Mutations in a nanobody modelled against a bacterial addiction module antitoxin

An arginine, with a long aliphatic stem and a positively charged tip, projects from the largely helical site studied on this bacterial addiction module antitoxin. The site also includes lysines and a patch of hydrophobic side chains. The binder was a nanobody of 114 residues, and each step tested a mutation on the baseline, the best design up to that point. All structures and changes in binding came from prediction, and none from experiment.

Target sequence: MAIYYSAAFKRQVKRLVQRYPKIRDDIQPTIHALESGKTPGNRIQGTGCVLYKVRIKNTSAARGKSGGYRIIYYLQTANDVLLVTIYSKSEQSDITTSELLSIIKEE

Starting nanobody: QVQLVESGGGLVQAGGSLRLSCAASGSISSIIFWGWYRQAPGKQRELVAAIFEDGDVSYADSVKGRFTLSRDNAKNTVYLQMNSLKPEDTAVYYCNVFVPRNYWGQGTQVTVSS

Co-folded model of the target and the binder:
């Protein structure tokens, strides 16, 4: 599948990489899975869009932290994936459906 | 597919300067991050400097004021100007671009003698 990424996703990576320098390596297994046509993670219900949330280990975080990253992605077509956003669960609450739809609409 | 070619490393005396170059071949139509990491023997790889799509540049605290990262879009190249070099700057310097896939150069050695 072809992978695209939102302005929000870019902004979050820029913010997160300063504290978590291994973030780019941590997301690679998910990127590779999506490119191969797999859909890792769990479907987000109730949005009217084919959205998934996938959990990713944060290897920059101190041992004993329960967080990790969440990537939200949108299957726009059978061949196109939009990376909608990424956040650290240890630093932020889960993103709302309203926020997700707003990000997608701006695209 | 992106390939990165690094150049400009070498041996220099403390207080000296070097300019590293990283030329990209292939299409980099939308980047998140393009910059430099370094790894000294027995140490973890650390971020040195990165330029983002919006033009902002981030530097490690240990190099602020001494190193300058710039991008030449016409040549599809980033440059790391390293001034006032110290022995602790000795490392292999790696070019990296993130789109969100990681691409790494093969590394260029910088050695700063006292």
């Amino acid at each position: 599948m072809a992978i695209y990424y939102s302005a929000a996703f870019k902004r979050q990576v820029k913010r997160l990489v300063q504290r978590y320098p291994k973030i780019r390596d941590d997301i690679q297994p998910t990127i590779h899975a999506l490119e191969s046509g797999k859909t890792p993670g769990n479907r987000i219900q109730g949005t009217g869009c084919v959205l998934y949330k996938v959990r990713i280990k944060n290897t920059s975080a101190a041992r004993g932290k329960s967080g990790g990253y969440r990537i939200i992605y949108y299957l726009q077509t059978a061949n196109d994936v939009l990376l909608v956003t990424i956040y650290s669960k240890s630093e932020q609450s889960d993103i709302t459906t309203s926020e997700l739809l707003s990000i997608i609409k701006e695209e | 597919q992106v390939q990165l070619v690094e150049s400009g490393g070498g041996l220099v005396q403390a207080g000296g300067s070097l300019r590293l170059s990283c030329a990209a071949s292939g299409s980099i139509s939308s980047i998140i991050f393009w910059g430099w990491y370094r790894q000294a023997p027995g140490k973890q790889r650390e971020l040195v400097a990165a330029i983002f799509e919006d033009g902002d540049v981030s530097y490690a605290d240990s190099v602020k004021g001494r190193f300058t990262l710039s991008r030449d879009n016409a040549k599809n190249t980033v440059y790391l100007q390293m001034n006032s070099l110290k022995p602790e700057d000795t490392a292999v310097y790696y070019c990296n671009v993130f789109v969100p896939r990681n691409y790494w150069g093969q590394g260029t050695q910088v050695t700063v003698s006292s």

Residues are numbered sequentially along each chain, not by an antibody scheme. In the starting model, the target's arginine, R24, was surrounded by nanobody residues F33, Y37, N96, F98 and N102, while CDR2 lay against target K10, K14 and V17.

Step 1. P100Y, in CDR3, was inferior by the score. The proline had packed against target Y5 and I31, and its backbone had hydrogen-bonded to target Q28. With tyrosine, the nanobody could not be placed reliably. The larger ring may not have fitted, or the loop may have needed proline's rigidity.

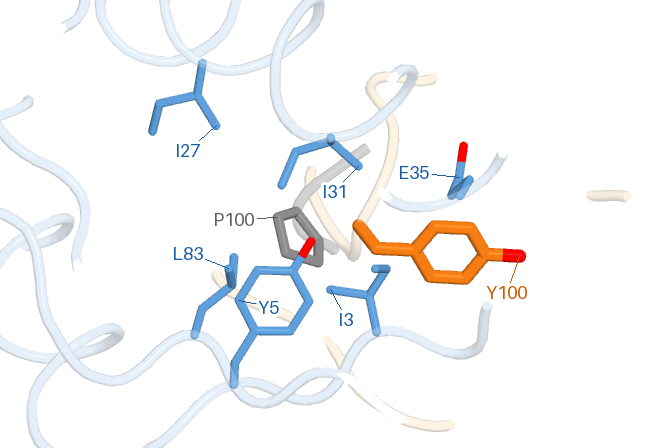
P100Y is shown with target I3, Y5, I27, I31, E35 and L83, with the old side chain gray, the new one orange and target residues blue. Dashes in these pictures mark polar contacts in a single prediction; a bond that most other predictions lack is treated as absent in the text.

Step 2. F33M, in CDR1, left the score essentially unchanged, and the baseline stood. Phenylalanine had rested against target R24; methionine kept that contact and also reached target V17. A flexible nonpolar chain apparently served about as well as the ring.

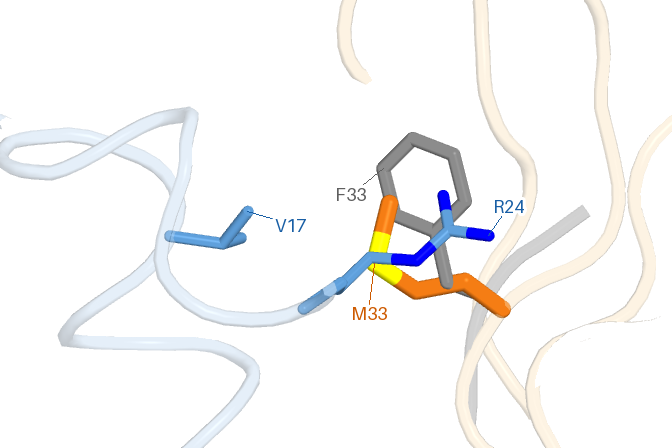
F33M is shown with target V17 and R24.

Step 3. R101N, in CDR3, was computed to be favorable and entered the baseline. The arginine had formed a hydrogen bond to target H32 and a salt bridge to target E35, whereas asparagine only grazed E35. Nanobody N96 also lost its hydrogen bond to target R24, and N102 its backbone bond to target Q28. These losses do not explain the gain, although removing a positive charge may have suited so basic a site.

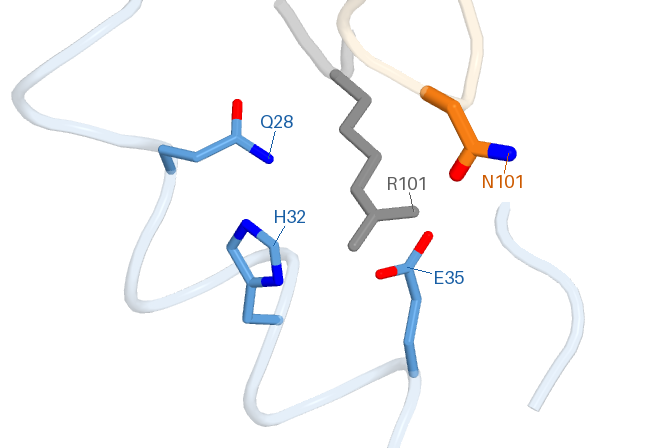
R101N is shown with target Q28, H32 and E35.

Step 4. N102D, in CDR3, was far superior by the score and was carried forward. Asparagine had hydrogen-bonded to target R24 and packed against it. Aspartate formed a salt bridge with R24 and packed against both it and target Q28, while nanobody P100 gained contact with target I3. Since the two side chains are nearly identical in shape, the gain probably came from pairing a negative charge with the arginine.

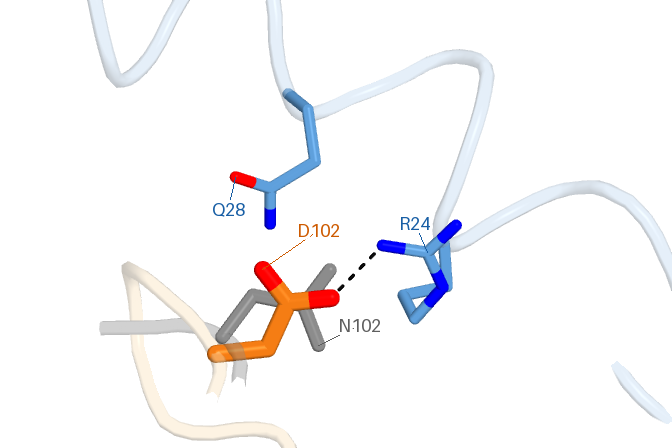
N102D is shown with target R24 and Q28.

Step 5. I31V, in CDR1, was computed to be neutral and was not kept. The backbone of the isoleucine had hydrogen-bonded to target Y5, whereas valine merely brushed target K10. Neither that bond nor the extra methyl group seemed to contribute much.

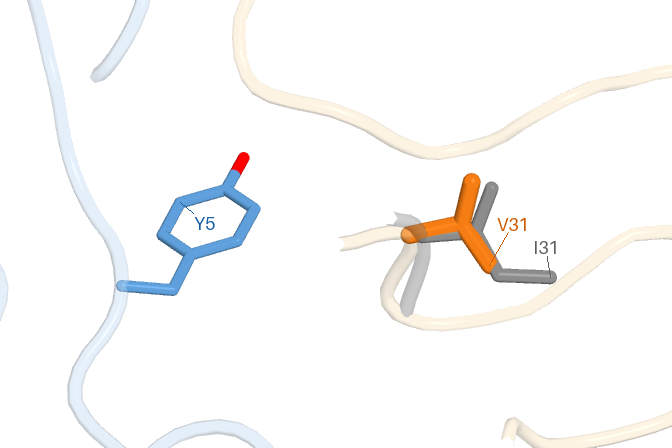
I31V is shown with target Y5.

Step 6. With S58A, in CDR2, the score held about level, so serine stayed. It had been at the edge of contact with target Q18, and alanine was similarly marginal to target V17 and Q18. The hydroxyl appeared dispensable at this peripheral position.

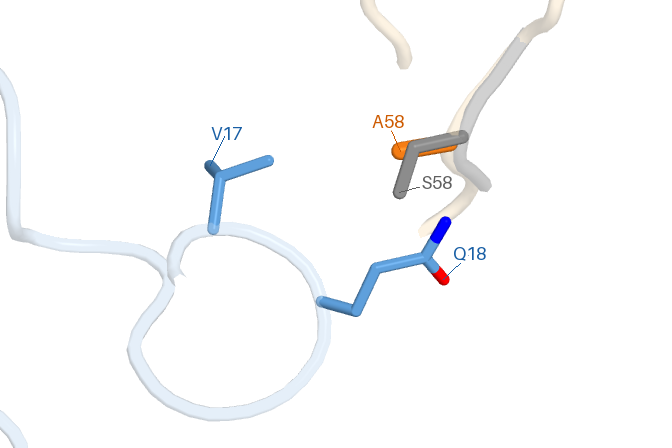
S58A is shown with target V17 and Q18.

Step 7. V99S, in CDR3, was superior by the score, and the baseline became V99S+R101N+N102D. Valine had made no consistent contact with the target, and serine only skimmed target Y5. Nanobody Y37 lost its hydrogen bond to target R24, and D102 its packing against that residue. The contacts offer no clear reason for the gain; a small polar residue may have eased the conformation of the loop.

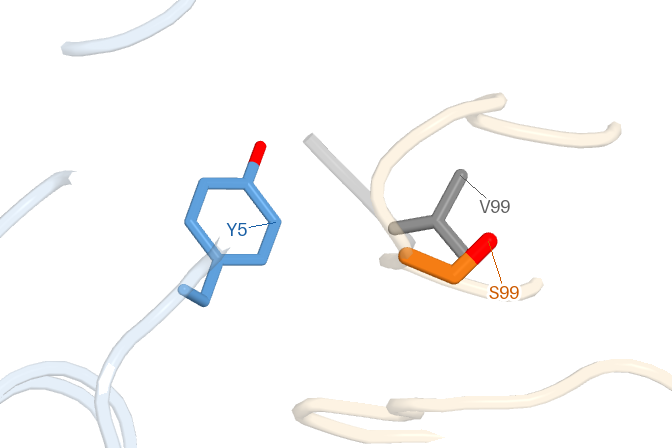
V99S is shown with target Y5.

Step 8. V57A, in CDR2, made no appreciable difference to the score and was set aside. Neither side chain engaged the target consistently, which probably accounts for the tolerance. Nanobody F33 picked up contact with target V13, without evident benefit.

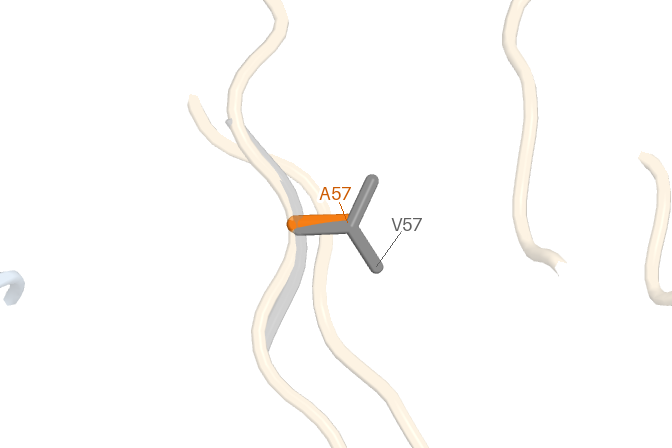
V57A is shown with no target residue close enough to be drawn.

Step 9. I32D, in CDR1, was computed to be strongly unfavorable. Isoleucine had nestled against target Y5, F9 and V13, and the aspartate variant yielded no trustworthy arrangement of the complex. A carboxylate on this hydrophobic patch would presumably give up its surrounding water without finding a compensating partner.

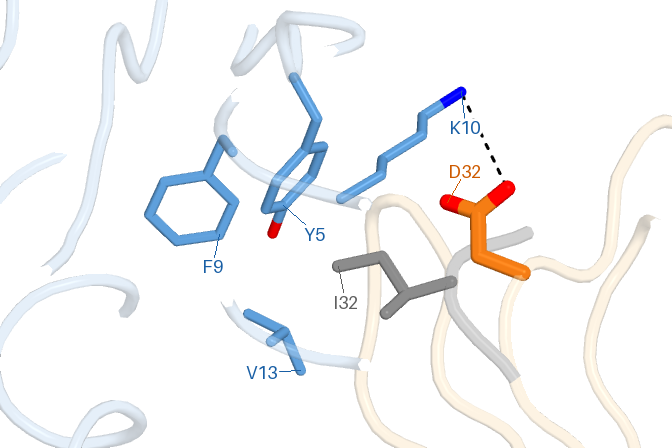
I32D is shown with target Y5, F9, K10 and V13.

Step 10. S58A, repeated on the newer baseline, was again computed to be neutral and was not adopted. Serine and alanine both made only glancing contact with target V17 and Q18. Nanobody L47 gained packing against target P21, to no apparent effect.

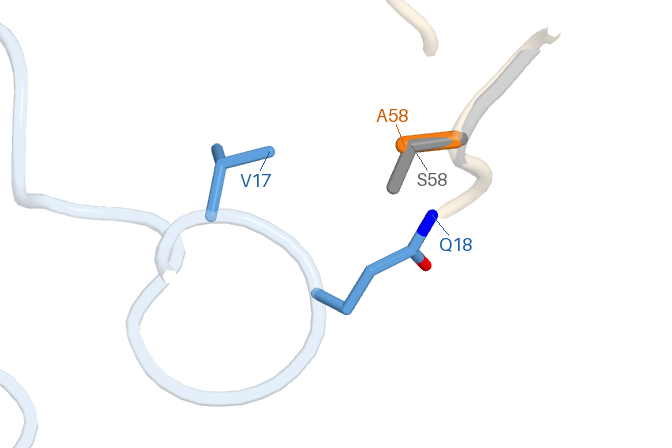
S58A is shown beside target V17 and Q18.

Step 11. D102N, a return to the starting residue, was inferior by the score, and aspartate was retained. The salt bridge to target R24 gave way to a hydrogen bond, with packing against target Q28. Together with step 4, this suggested that the charge itself mattered, and that a neutral amide was an incomplete substitute.

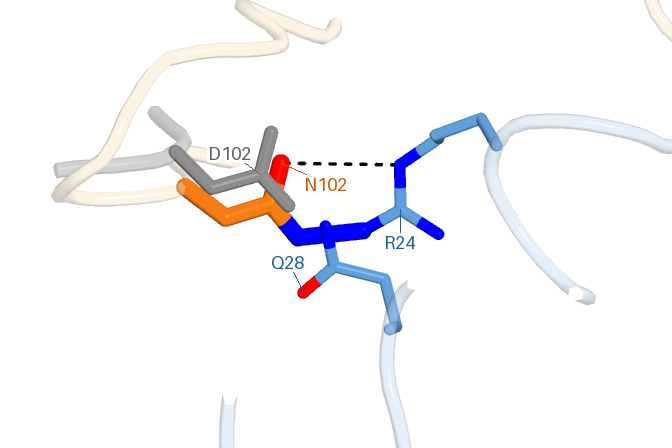
D102N is shown with target R24 and Q28.

Step 12. F98D, in CDR3, was far inferior by the score. The ring had lain against target Y5, R24 and I27; with aspartate, no binding mode was predicted with confidence. Closeness to the arginine was thus not enough to make an acid useful. This position probably needed a broad nonpolar surface to cover the arginine's stem and its hydrophobic neighbors.

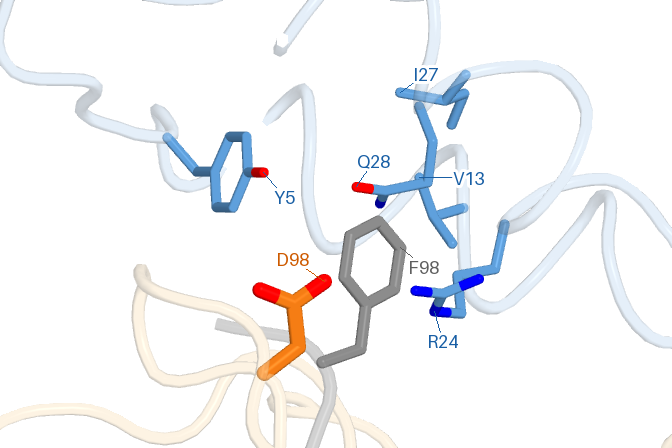
F98D is shown laid onto the earlier design's pose, with target Y5, V13, R24, I27 and Q28.

Step 13. I32F was computed to be markedly unfavorable. Phenylalanine kept the isoleucine's contacts with target Y5, F9 and V13 and added K10. Elsewhere, nanobody F33 and Y37 lost their packing on target R24, while F33 gained contact with V17, F98 with Q28 and D102 with R24. The bulkier ring may have pushed the interface out of its preferred fit. With step 9, this implied that position 32 needed the right size as well as hydrophobicity.

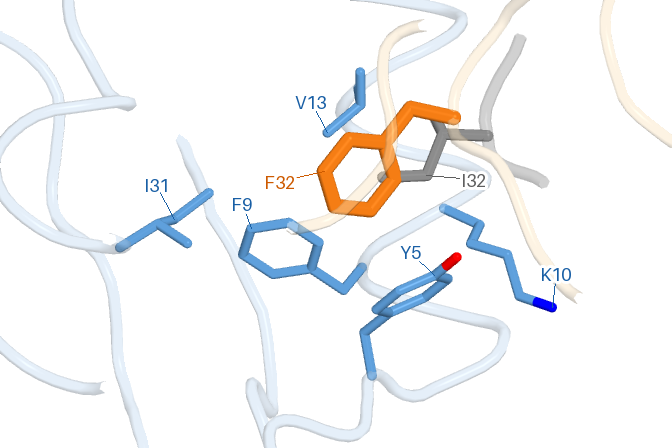
I32F is shown with target Y5, F9, K10, V13 and I31.

Step 14. S58L scored on a par with the baseline, which was kept. Leucine packed against target V17 and Q18, which serine had scarcely reached. Nanobody S99 gained a backbone hydrogen bond to target Y5 and D102 packed against R24, but F33 lost its packing on R24 and F98 on I27. The gains and losses may have offset each other.

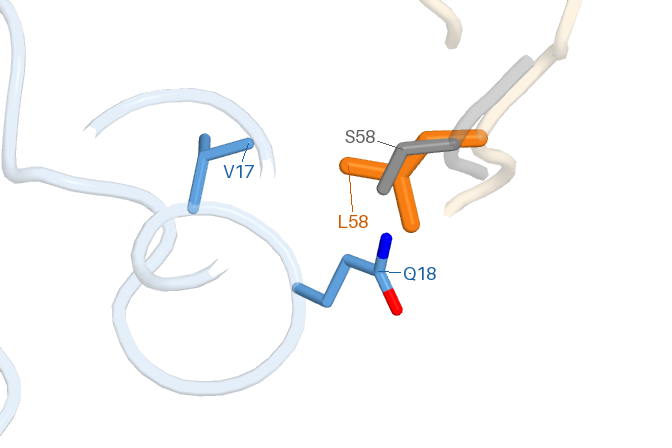
S58L is shown with target V17 and Q18.

Step 15. D56Q, in CDR2, produced no clear change in the score and was not retained. Aspartate had packed against target K14 and formed a salt bridge with it. Glutamine offered a hydrogen bond instead, and nanobody S58 gained one to target Q18. The charge may have been expendable because nanobody D54 also paired with this lysine.

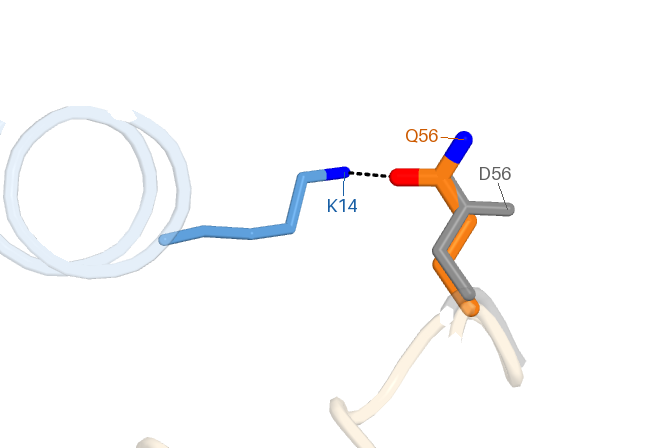
D56Q is shown with target K14.

Step 16. I31L was computed to be neutral, leaving isoleucine in place. Both isomers had only a faint contact with target K10. As in step 5, the shape of this aliphatic side chain seemed unimportant, in contrast to the neighboring position 32.

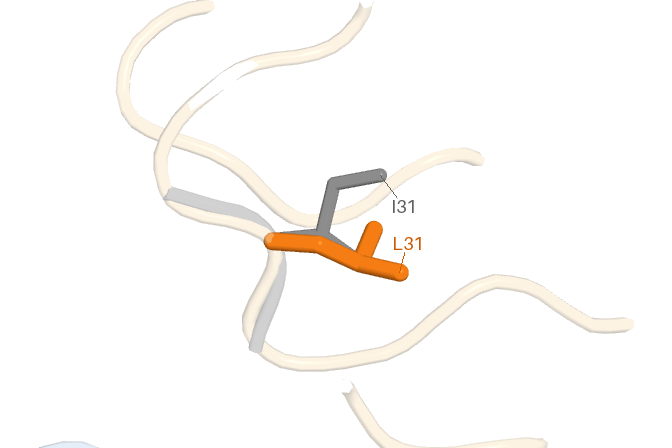
I31L is shown with no target residue near enough to be drawn.

Step 17. F33Y was about equal to the baseline by the score and was not taken up. Phenylalanine had packed against target R24, whereas tyrosine only skirted V17 and R24, and nanobody F98 lost contact with target I27. As with methionine, the result suggested some latitude among large side chains here.

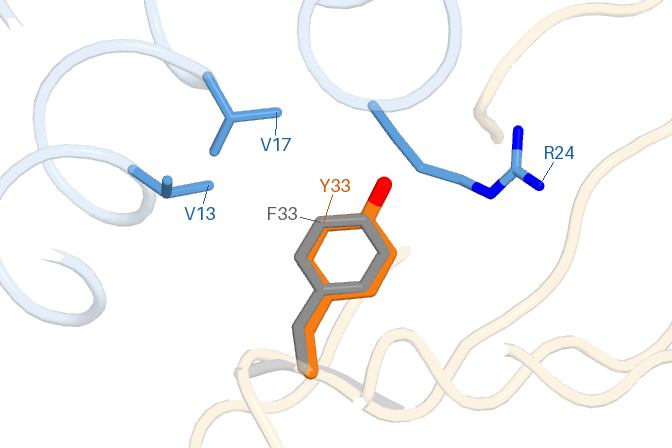
F33Y is shown with target V13, V17 and R24.

The best design overall was V99S+R101N+N102D, with all its mutations in CDR3. It was far superior to the starting nanobody by the score, and its interface was predicted with confidence.

Final nanobody: QVQLVESGGGLVQAGGSLRLSCAASGSISSIIFWGWYRQAPGKQRELVAAIFEDGDVSYADSVKGRFTLSRDNAKNTVYLQMNSLKPEDTAVYYCNVFSPNDYWGQGTQVTVSS

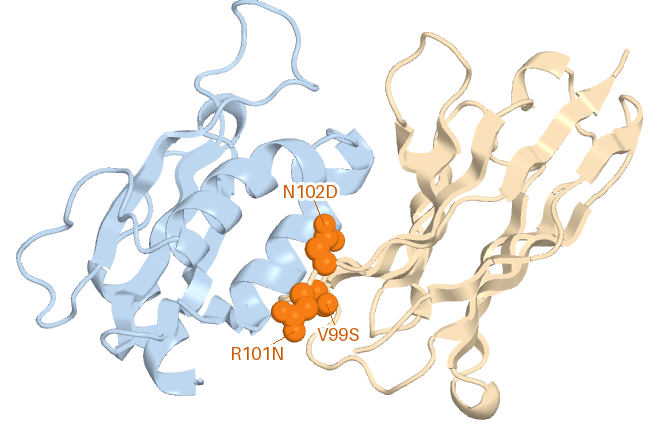
The final complex is shown with the target pale blue, the nanobody pale orange and the side chains that differ from the start as orange spheres.

The predictions favored a binder that met target R24 with both charge and packing. Aspartate at nanobody position 102 supplied the salt bridge, while F33, Y37, F98 and W104 lay against the arginine. They also favored close-fitting nonpolar residues on the hydrophobic patch: isoleucine at 32 against target Y5, F9 and V13, phenylalanine at 98 against Y5, R24 and I27, and proline at 100 against I3 and Y5. The small polar residues serine at 99 and asparagine at 101 were preferred to the originals, for reasons the contacts left open.

Nanobody E53 paired with target K10, D54 and D56 paired with K14, and F52 packed against K14 and V17. In the framework, Q44 hydrogen-bonded to target K22, and R45 paired with D25 while lying close to the like charge of R24. Of these nanobody residues only D56 was varied, and it tolerated glutamine. Positions 31, 33, 57 and 58 also accepted the replacements tried. The predictions argued against an acid at 32 or 98, a bulky aromatic ring at 32 or 100, and loss of the negative charge at 102.